# Designing a minibinder against an AcrR family regulator

The target was an AcrR family transcriptional regulator from Actinomadura, possibly a single domain of it.

Target sequence: MSKGAVYFHFSSKEDLALAVINEQRFLWPDLVNELRGLHPRAMNLLLALTSQVADVFLDNVLVRASLRLAFETCDKMSPWVPSLLVDWADIIDRLLSEAQEAGDVLPEVDTRYAAEFIVGSFAGCQRISEIETGRADLRWRVAMMWHHLLPTMVTEECLADMEPVLRNMGQRAYTA

Starting minibinder, with three helices and 74 residues: STPAEFELSLARFIAAALTYYGANRKDGMTLDEARELVEDILINIHGYSPELVERLAEAGRPQLEREAAKKDAQ

A model of the two together, with the target as the first chain:
Amino acid sequence: MSKGAVYFHFSSKEDLALAVINEQRFLWPDLVNELRGLHPRAMNLLLALTSQVADVFLDNVLVRASLRLAFETCDKMSPWVPSLLVDWADIIDRLLSEAQEAGDVLPEVDTRYAAEFIVGSFAGCQRISEIETGRADLRWRVAMMWHHLLPTMVTEECLADMEPVLRNMGQRAYTA
Amino acid sequence: STPAEFELSLARFIAAALTYYGANRKDGMTLDEARELVEDILINIHGYSPELVERLAEAGRPQLEREAAKKDAQ
């Protein structure tokens, strides 16, 4: 019954922090794989991904804690901070690169830099949403983030195509 | 103490229990056994009060059960 219990020790805060990171390790790649089946156009996939990540933040204390740990240790080079942010930026960079190859993202956009900016922007949206409304408006803030970012990155045609997607994302119902 | 500290403690509790359960469920460890092991570790090694651990267990139950069910489906 408890034979396997001797295989693990959580005697340090670092062990617990690693457990938090590791339990959400496959969440993001698995979510991308799910969404890829629904959204063959990479720009649509990316918008859907950030909307679903907002939902995950509402329901998943492991994800919320991981982000808090990443930013609360920014003065030190902990192995968890670079790994988390790098993993998120890698996913977004890949999707932006696919969108660039498809002609949706402008050829002059540095997709790695844009991906890192999006990670930072999402973290800011999450932090302000947490403080002001307990995350009740997080999906709306993510839609507003895209309203401001998309014109800097995509063609006018892509922007027009994404407008209904952003409108739907931002129309979170209020009164329940 | 603070809501942020409680949330971090909650995440640690859930993650540690899922780690034990995920690694040992095929050897017969139940979710309850994994949870009890983590409760003992938090109390006896990390100095958590039994009252705090009880609050963590109650608050964490929905997510812990949801995540454990995902592991069972794999």

The target's site was mostly helical. It combined nonpolar residues, including Phe10, Leu16, Val20, Val61 and Leu62, with charged ones such as Lys3, Glu23, Arg64 and Arg68.

All structures and binding effects described here came from prediction, not from experiment. Each round mutated the best design so far, called the template, and was compared with it. Mutated residues always belong to the binder.

## Round 1

Glutamate 67, in helix 3, was mutated to methionine. The glutamate had only grazed target Asn60. Predicted binding was improved, and Met67 entered the template. It packed against target Leu62, which probably suited a nonpolar neighbour better than a charged one.

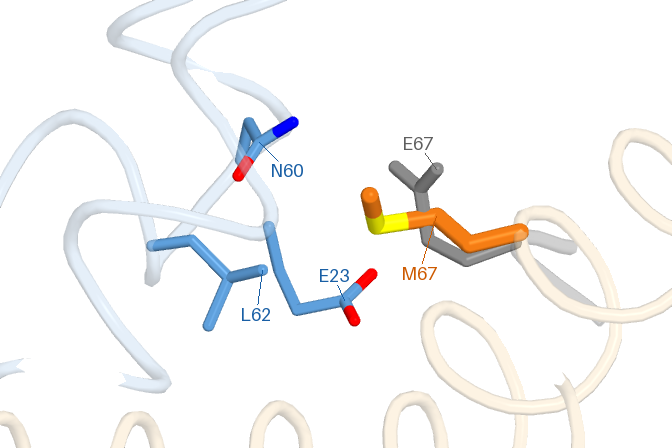
Glutamate 67 to methionine, with the old side chain gray, the new one orange, and target Glu23, Asn60 and Leu62 blue. The close-ups each come from a single predicted structure, whose polar contacts are dashed; the text counts only contacts that most of the models share.

## Round 2

This round changed alanine 4 to leucine, glutamate 7 to arginine and aspartate 40 to glutamate. Ala4 had brushed target Arg68, Glu7 had formed salt bridges with target Arg64 and Arg68, and Asp40 had paired with target Lys3.

The set was computed to be strongly unfavorable and was discarded. The binder could not be placed reliably. Charge reversal beside two arginines was a plausible cause, though this round could not separate the mutations.

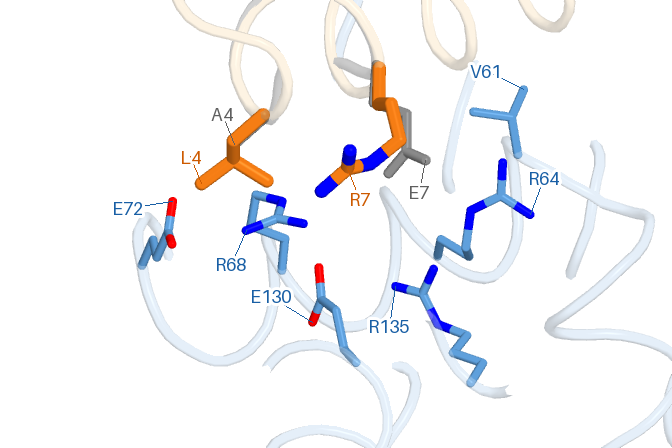
Glutamate 7 to arginine and alanine 4 to leucine, overlaid on the template's pose near target Arg64 and Arg68.

## Round 3

Lysine 26, a loop residue without lasting target contact, was mutated to aspartate. Predicted binding was essentially unchanged, and the template stayed. The aspartate also lay away from the target, which likely made its charge unimportant.

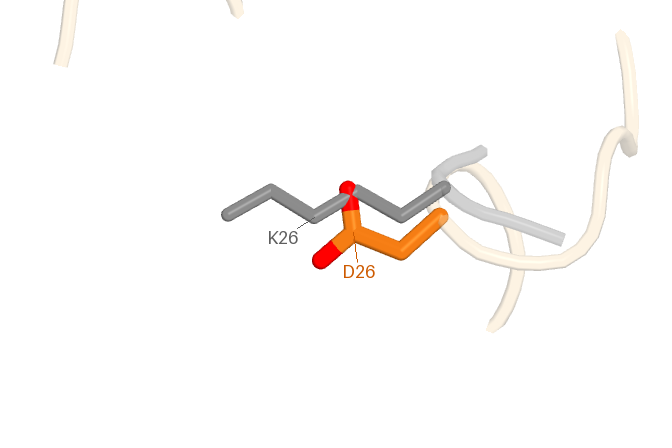
Lysine 26 to aspartate, with no target residue near enough to draw.

## Round 4

The mutations were threonine 2 to glutamate, arginine 12 to leucine and alanine 73 to glutamate. Only Arg12 had steadily touched the target, at Leu16. The modelled interaction stayed about as strong, so none was kept. Leu12 reached target Leu16 and Val20, and binder Glu5 gained a salt bridge to target Arg68, without evident benefit.

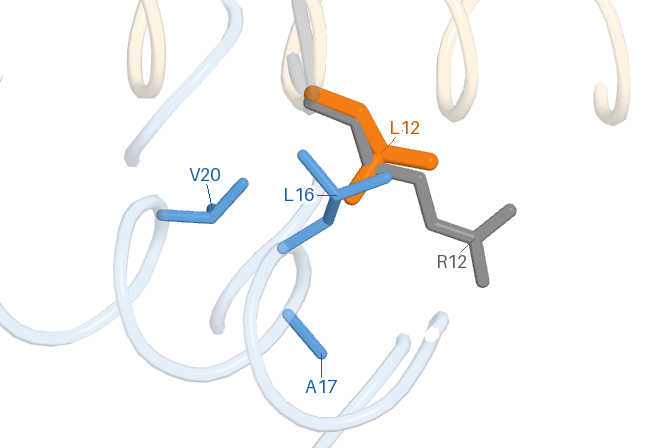
Arginine 12 to leucine, beside target Leu16, Ala17 and Val20.

## Round 5

Isoleucine 14, which rested against target Leu62, was mutated to valine. Predicted binding was greatly reduced, and isoleucine stayed. Val14 still touched Leu62, while binder Tyr20 lost its packing against target Phe10. The missing carbon may have loosened the fit, but the contacts did not fully explain so large an effect.

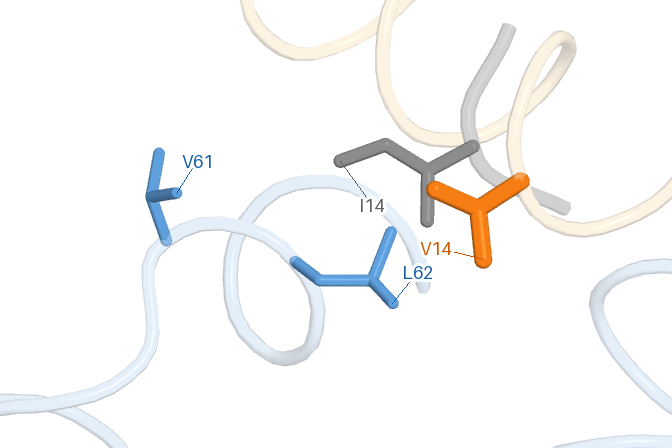
Isoleucine 14 to valine, with target Val61 and Leu62.

## Round 6

Arginine 12, lying against target Leu16, was mutated to leucine, this time alone. Predicted binding hardly changed, and the template was retained. Leucine kept the same contact, suggesting that it merely replaced the nonpolar stem of arginine.

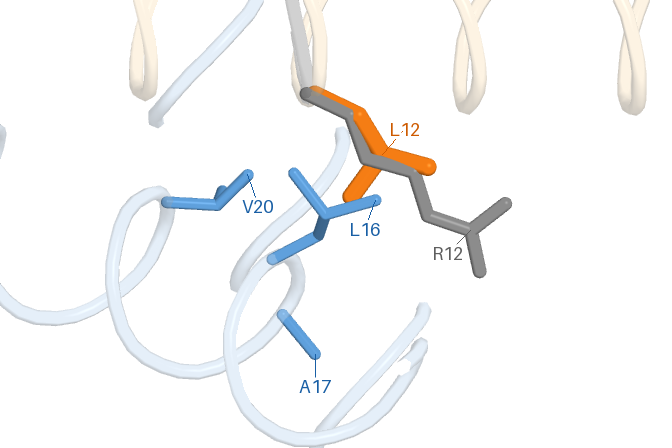
Arginine 12 to leucine, near target Leu16, Ala17 and Val20.

## Round 7

Alanine 11, nestled among target Val20, Val61 and Leu62, was mutated to leucine. This was predicted to impair binding severely and was dropped. No dependable binding arrangement emerged. Although nonpolar, the space probably had room for little more than a methyl group.

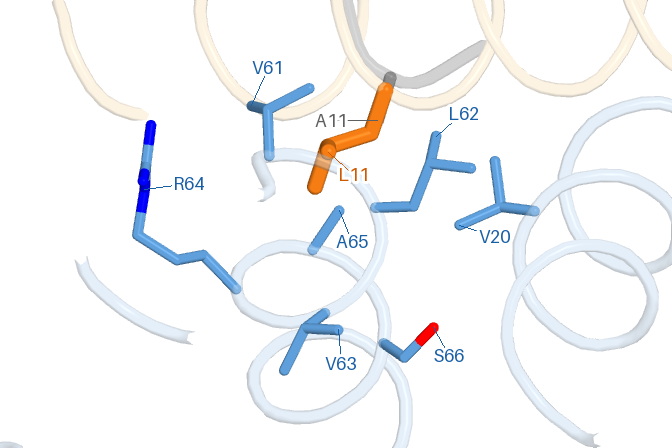
Alanine 11 to leucine, overlaid on the template's pose among target Val20, Val61 and Leu62.

## Round 8

Alanine 15, which touched target Ala19, Val20 and Glu23, was mutated to leucine. The modelled interaction got much weaker, so alanine remained. The binder shifted: Leu15 traded target Val20 for Phe10, and binder Ala11 lost target Val20 and Val61. The extra bulk apparently unseated helix 1.

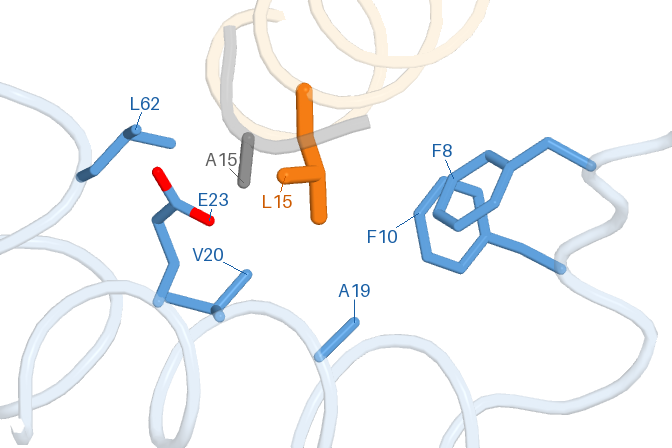
Alanine 15 to leucine, with target Phe10, Ala19, Val20 and Glu23.

## Round 9

This round changed alanine 11 to tryptophan, leucine 37 to isoleucine and isoleucine 45 to tryptophan. Ala11 had contacted target Val20, Val61 and Leu62; Leu37, target Lys3 and Val6; and Ile45, target Tyr7 and Ser11.

The combination was computed to be highly unfavorable and was rejected. It gave no trustworthy complex. Given round 7, crowding at position 11 was a likely contributor.

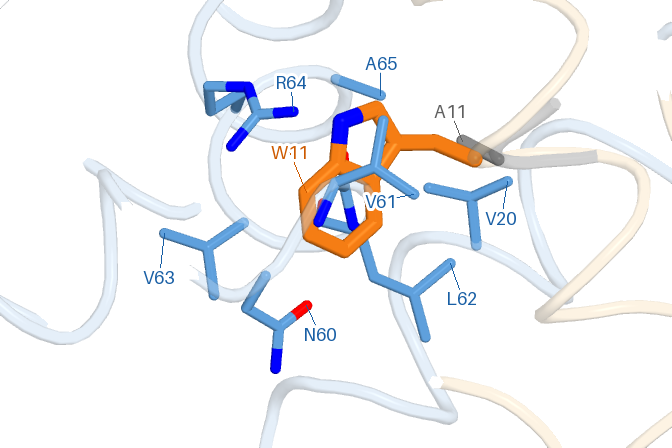
Alanine 11 to tryptophan, superposed on the template's pose beside target Val20, Val61 and Leu62.

## Round 10

The mutations were threonine 19 to serine, tyrosine 20 to isoleucine and glutamine 63 to arginine. Thr19 and Tyr20 had packed against target Phe10, and Gln63 had hydrogen-bonded to target Asn60 and the Val61 backbone.

Predicted binding was about the same, and the template stood. Ser19 made only faint contacts, Ile20 still met target Phe10, and Arg63 formed a salt bridge with target Asp59. Gains and losses may have cancelled.

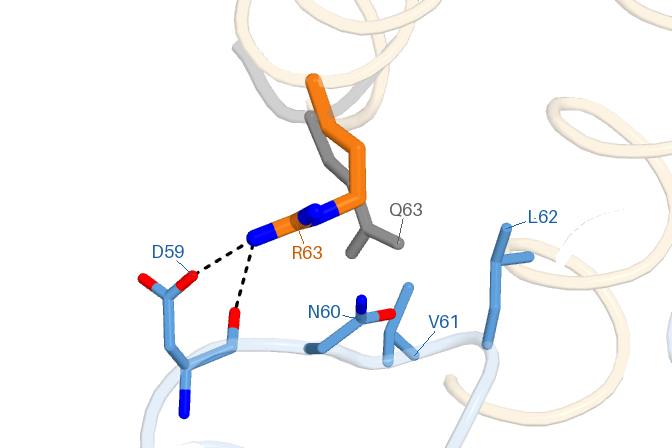
Glutamine 63 to arginine, near target Asp59, Asn60 and Val61.

## Round 11

Leucine 8, in light contact with target Ala65 and Leu69, was mutated to arginine. Predicted binding was sharply reduced, and leucine was kept. The binder's placement became uncertain, perhaps because a positive charge was poorly accommodated beside these nonpolar residues and target Arg68.

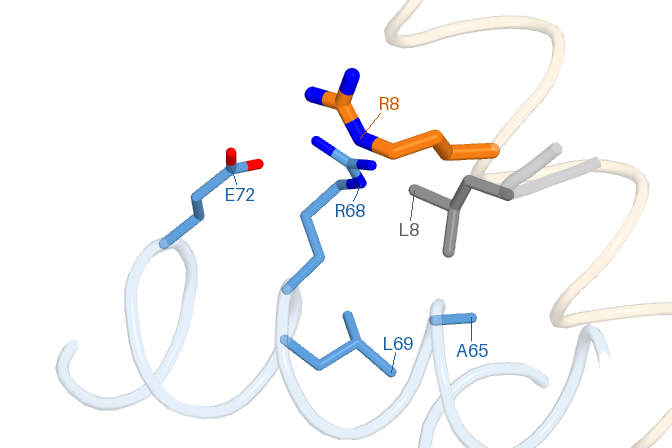
Leucine 8 to arginine, overlaid on the template's pose by target Ala65, Arg68 and Leu69.

## Round 12

Glutamate 7, the salt-bridge partner of target Arg64 and Arg68, was mutated to arginine on its own. The modelled interaction got far weaker, and glutamate stayed. Arg7 lost both bridges and only skimmed target Val61 and Glu130. Repulsion had probably replaced attraction, which could also have accounted for round 2.

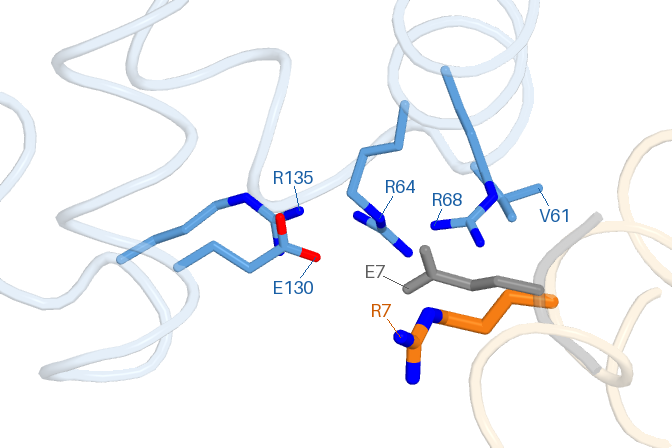
Glutamate 7 to arginine, with target Val61, Arg64, Arg68 and Glu130.

## Round 13

This round changed leucine 8 to isoleucine, isoleucine 41 to valine and isoleucine 45 to tyrosine. Leu8 had grazed target Ala65 and Leu69, and both isoleucines had contacted target Tyr7.

The set was computed to be roughly neutral and was not adopted. Ile8 packed against target Ala65 and Arg68. Val41 and Tyr45 kept target Phe10 and Ser11, respectively, but lost Tyr7, a contact that seemed dispensable or compensated.

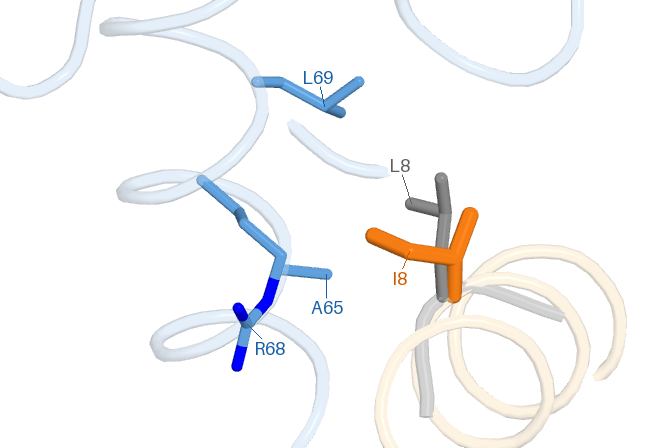
Leucine 8 to isoleucine, beside target Ala65, Arg68 and Leu69.

## Round 14

The mutations were arginine 12 to tyrosine, tyrosine 20 to isoleucine and arginine 35 to methionine. Arg12 had touched target Leu16, Tyr20 had touched target Val6 and Phe10, and Arg35 had no stable target partner.

Together they were predicted to improve binding, and all three joined the template. Tyr12 spread across target Leu16, Ala17 and Val20. Ile20 kept its packing but lost tyrosine's hydrogen bond to the target Val6 backbone, while binder Asn24 gained one to the target Met1 backbone. Met35 stayed off the interface. Broader coverage by the Tyr12 ring was a plausible explanation, but no variant isolated it.

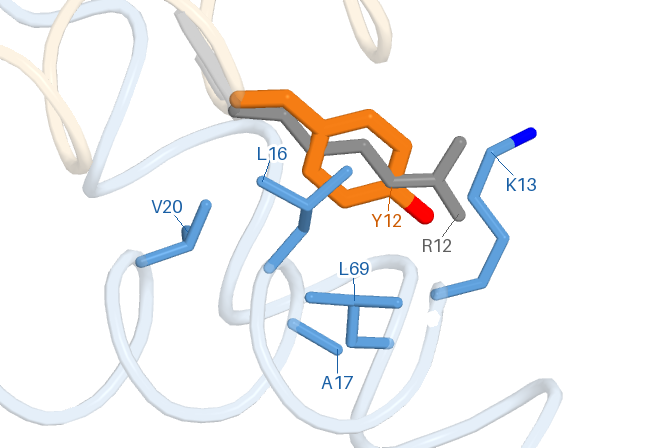
Arginine 12 to tyrosine, with target Leu16, Ala17 and Val20.

## Round 15

This round changed alanine 15 to leucine, leucine 42 to alanine and histidine 46 to lysine. Ala15 had faced target Ala19, Val20 and Glu23, Leu42 had brushed target Leu16, and His46 had lain against target Ser12, Lys13 and Leu16.

Predicted binding was greatly reduced, and the template held. Leu15 kept alanine's partners, Ala42 had none, and Lys46 retained only a hydrogen bond to the target Phe10 backbone. Binder Ala11 lost target Val20 as in round 8, again suggesting crowding at position 15, though the other mutations may have contributed.

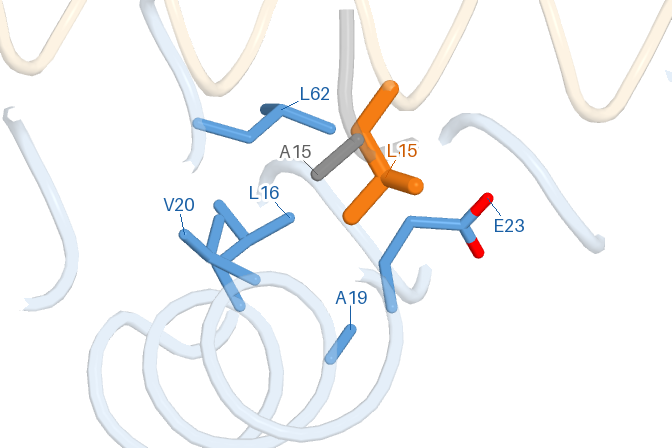
Alanine 15 to leucine, near target Ala19, Val20 and Glu23.

## Round 16

The mutations were alanine 4 to serine, isoleucine 45 to threonine and histidine 46 to phenylalanine. The Ala4 backbone had hydrogen-bonded to target Arg68, Ile45 had touched target Tyr7 and Ser11, and His46 had bonded to the target Phe10 backbone.

Predicted binding was practically unchanged, so none was carried forward. Ser4 added a hydrogen bond to target Arg68, Thr45 lost target Tyr7, and Phe46 exchanged histidine's hydrogen bond for wider packing, possibly an even trade.

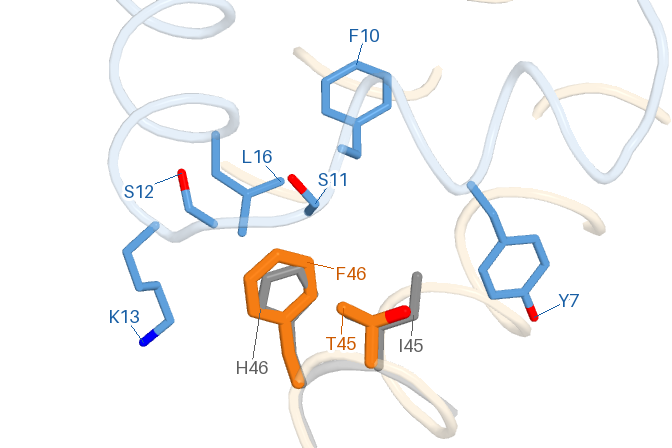
Histidine 46 to phenylalanine and isoleucine 45 to threonine, with target Tyr7, Phe10, Ser11 and Leu16.

## Round 17

Glutamine 63, hydrogen-bonded to target Asn60 and the Val61 backbone, was mutated to leucine. This was computed to be about neutral, and glutamine remained. Leu63 rested against target Asn60 without either bond, so those bonds probably added little net stability.

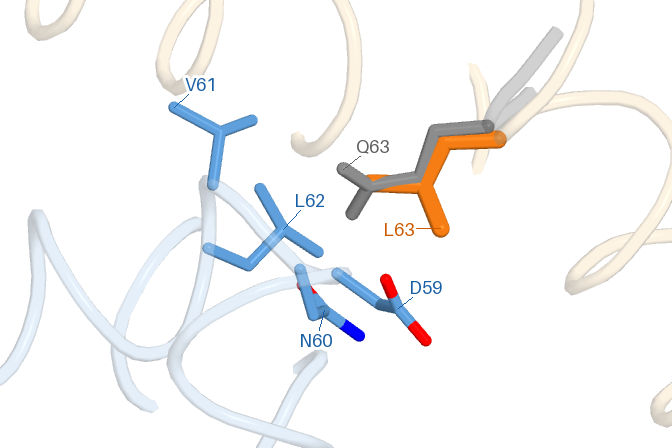
Glutamine 63 to leucine, beside target Asn60 and Val61.

## Round 18

This round changed isoleucine 41 to valine, leucine 42 to isoleucine and glutamine 63 to lysine. Ile41 had contacted target Tyr7 and Phe10, Leu42 had grazed target Leu16, and Gln63 had bonded to target Asn60 and Val61.

The modelled interaction was about as strong, and the template stayed. Val41 met target Val6 and Tyr7, Ile42 had no lasting contact, and Lys63 scarcely reached target Val61. These positions appeared fairly tolerant.

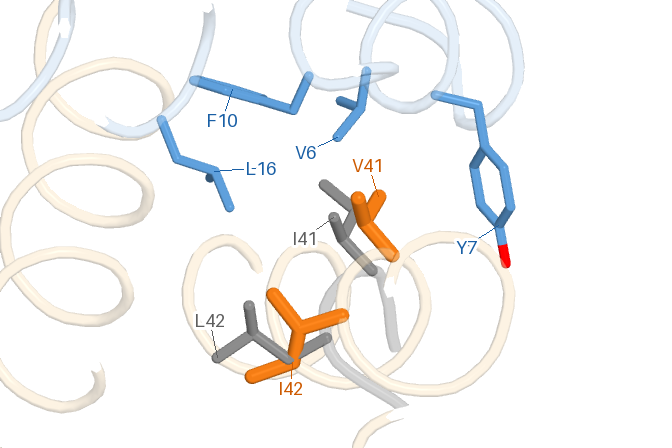
Isoleucine 41 to valine and leucine 42 to isoleucine, with target Val6, Tyr7, Phe10 and Leu16.

## What the predictions favored

The best design came from round 14 and carried Tyr12, Ile20, Met35 and Met67. Its predicted binding was greatly improved over the start, and its interface was modelled with confidence.

Final sequence: STPAEFELSLAYFIAAALTIYGANRKDGMTLDEAMELVEDILINIHGYSPELVERLAEAGRPQLERMAAKKDAQ

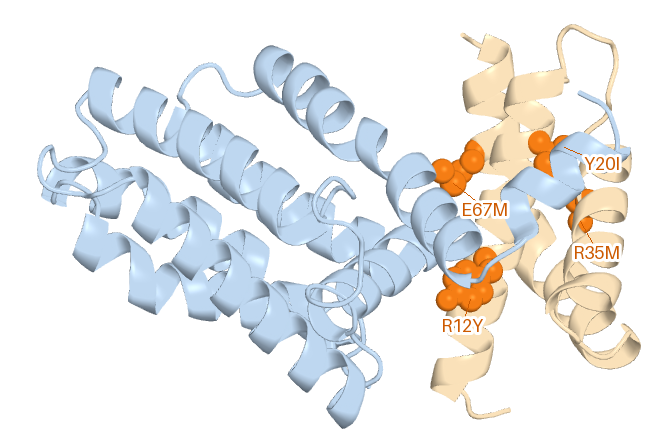
The whole final complex, with the target pale blue, the binder pale orange and side chains that differ from the start as orange spheres.

Binder helix 1 carried the core of the interface. The predictions favored alanine at positions 11 and 15, close against target Val20; glutamate at 7, facing target Arg64 and Arg68; isoleucine at 14, against target Leu62; and a nonpolar side chain at 8. Around this core they favored methionine at 67 and, as part of a group, tyrosine at 12. Binder positions 19, 20, 41, 45 and 63 accepted alternatives, mostly tested in combination.

The predictions argued against bulk at binder positions 11 and 15, positive charge at 7 and 8, and shortening Ile14 to valine.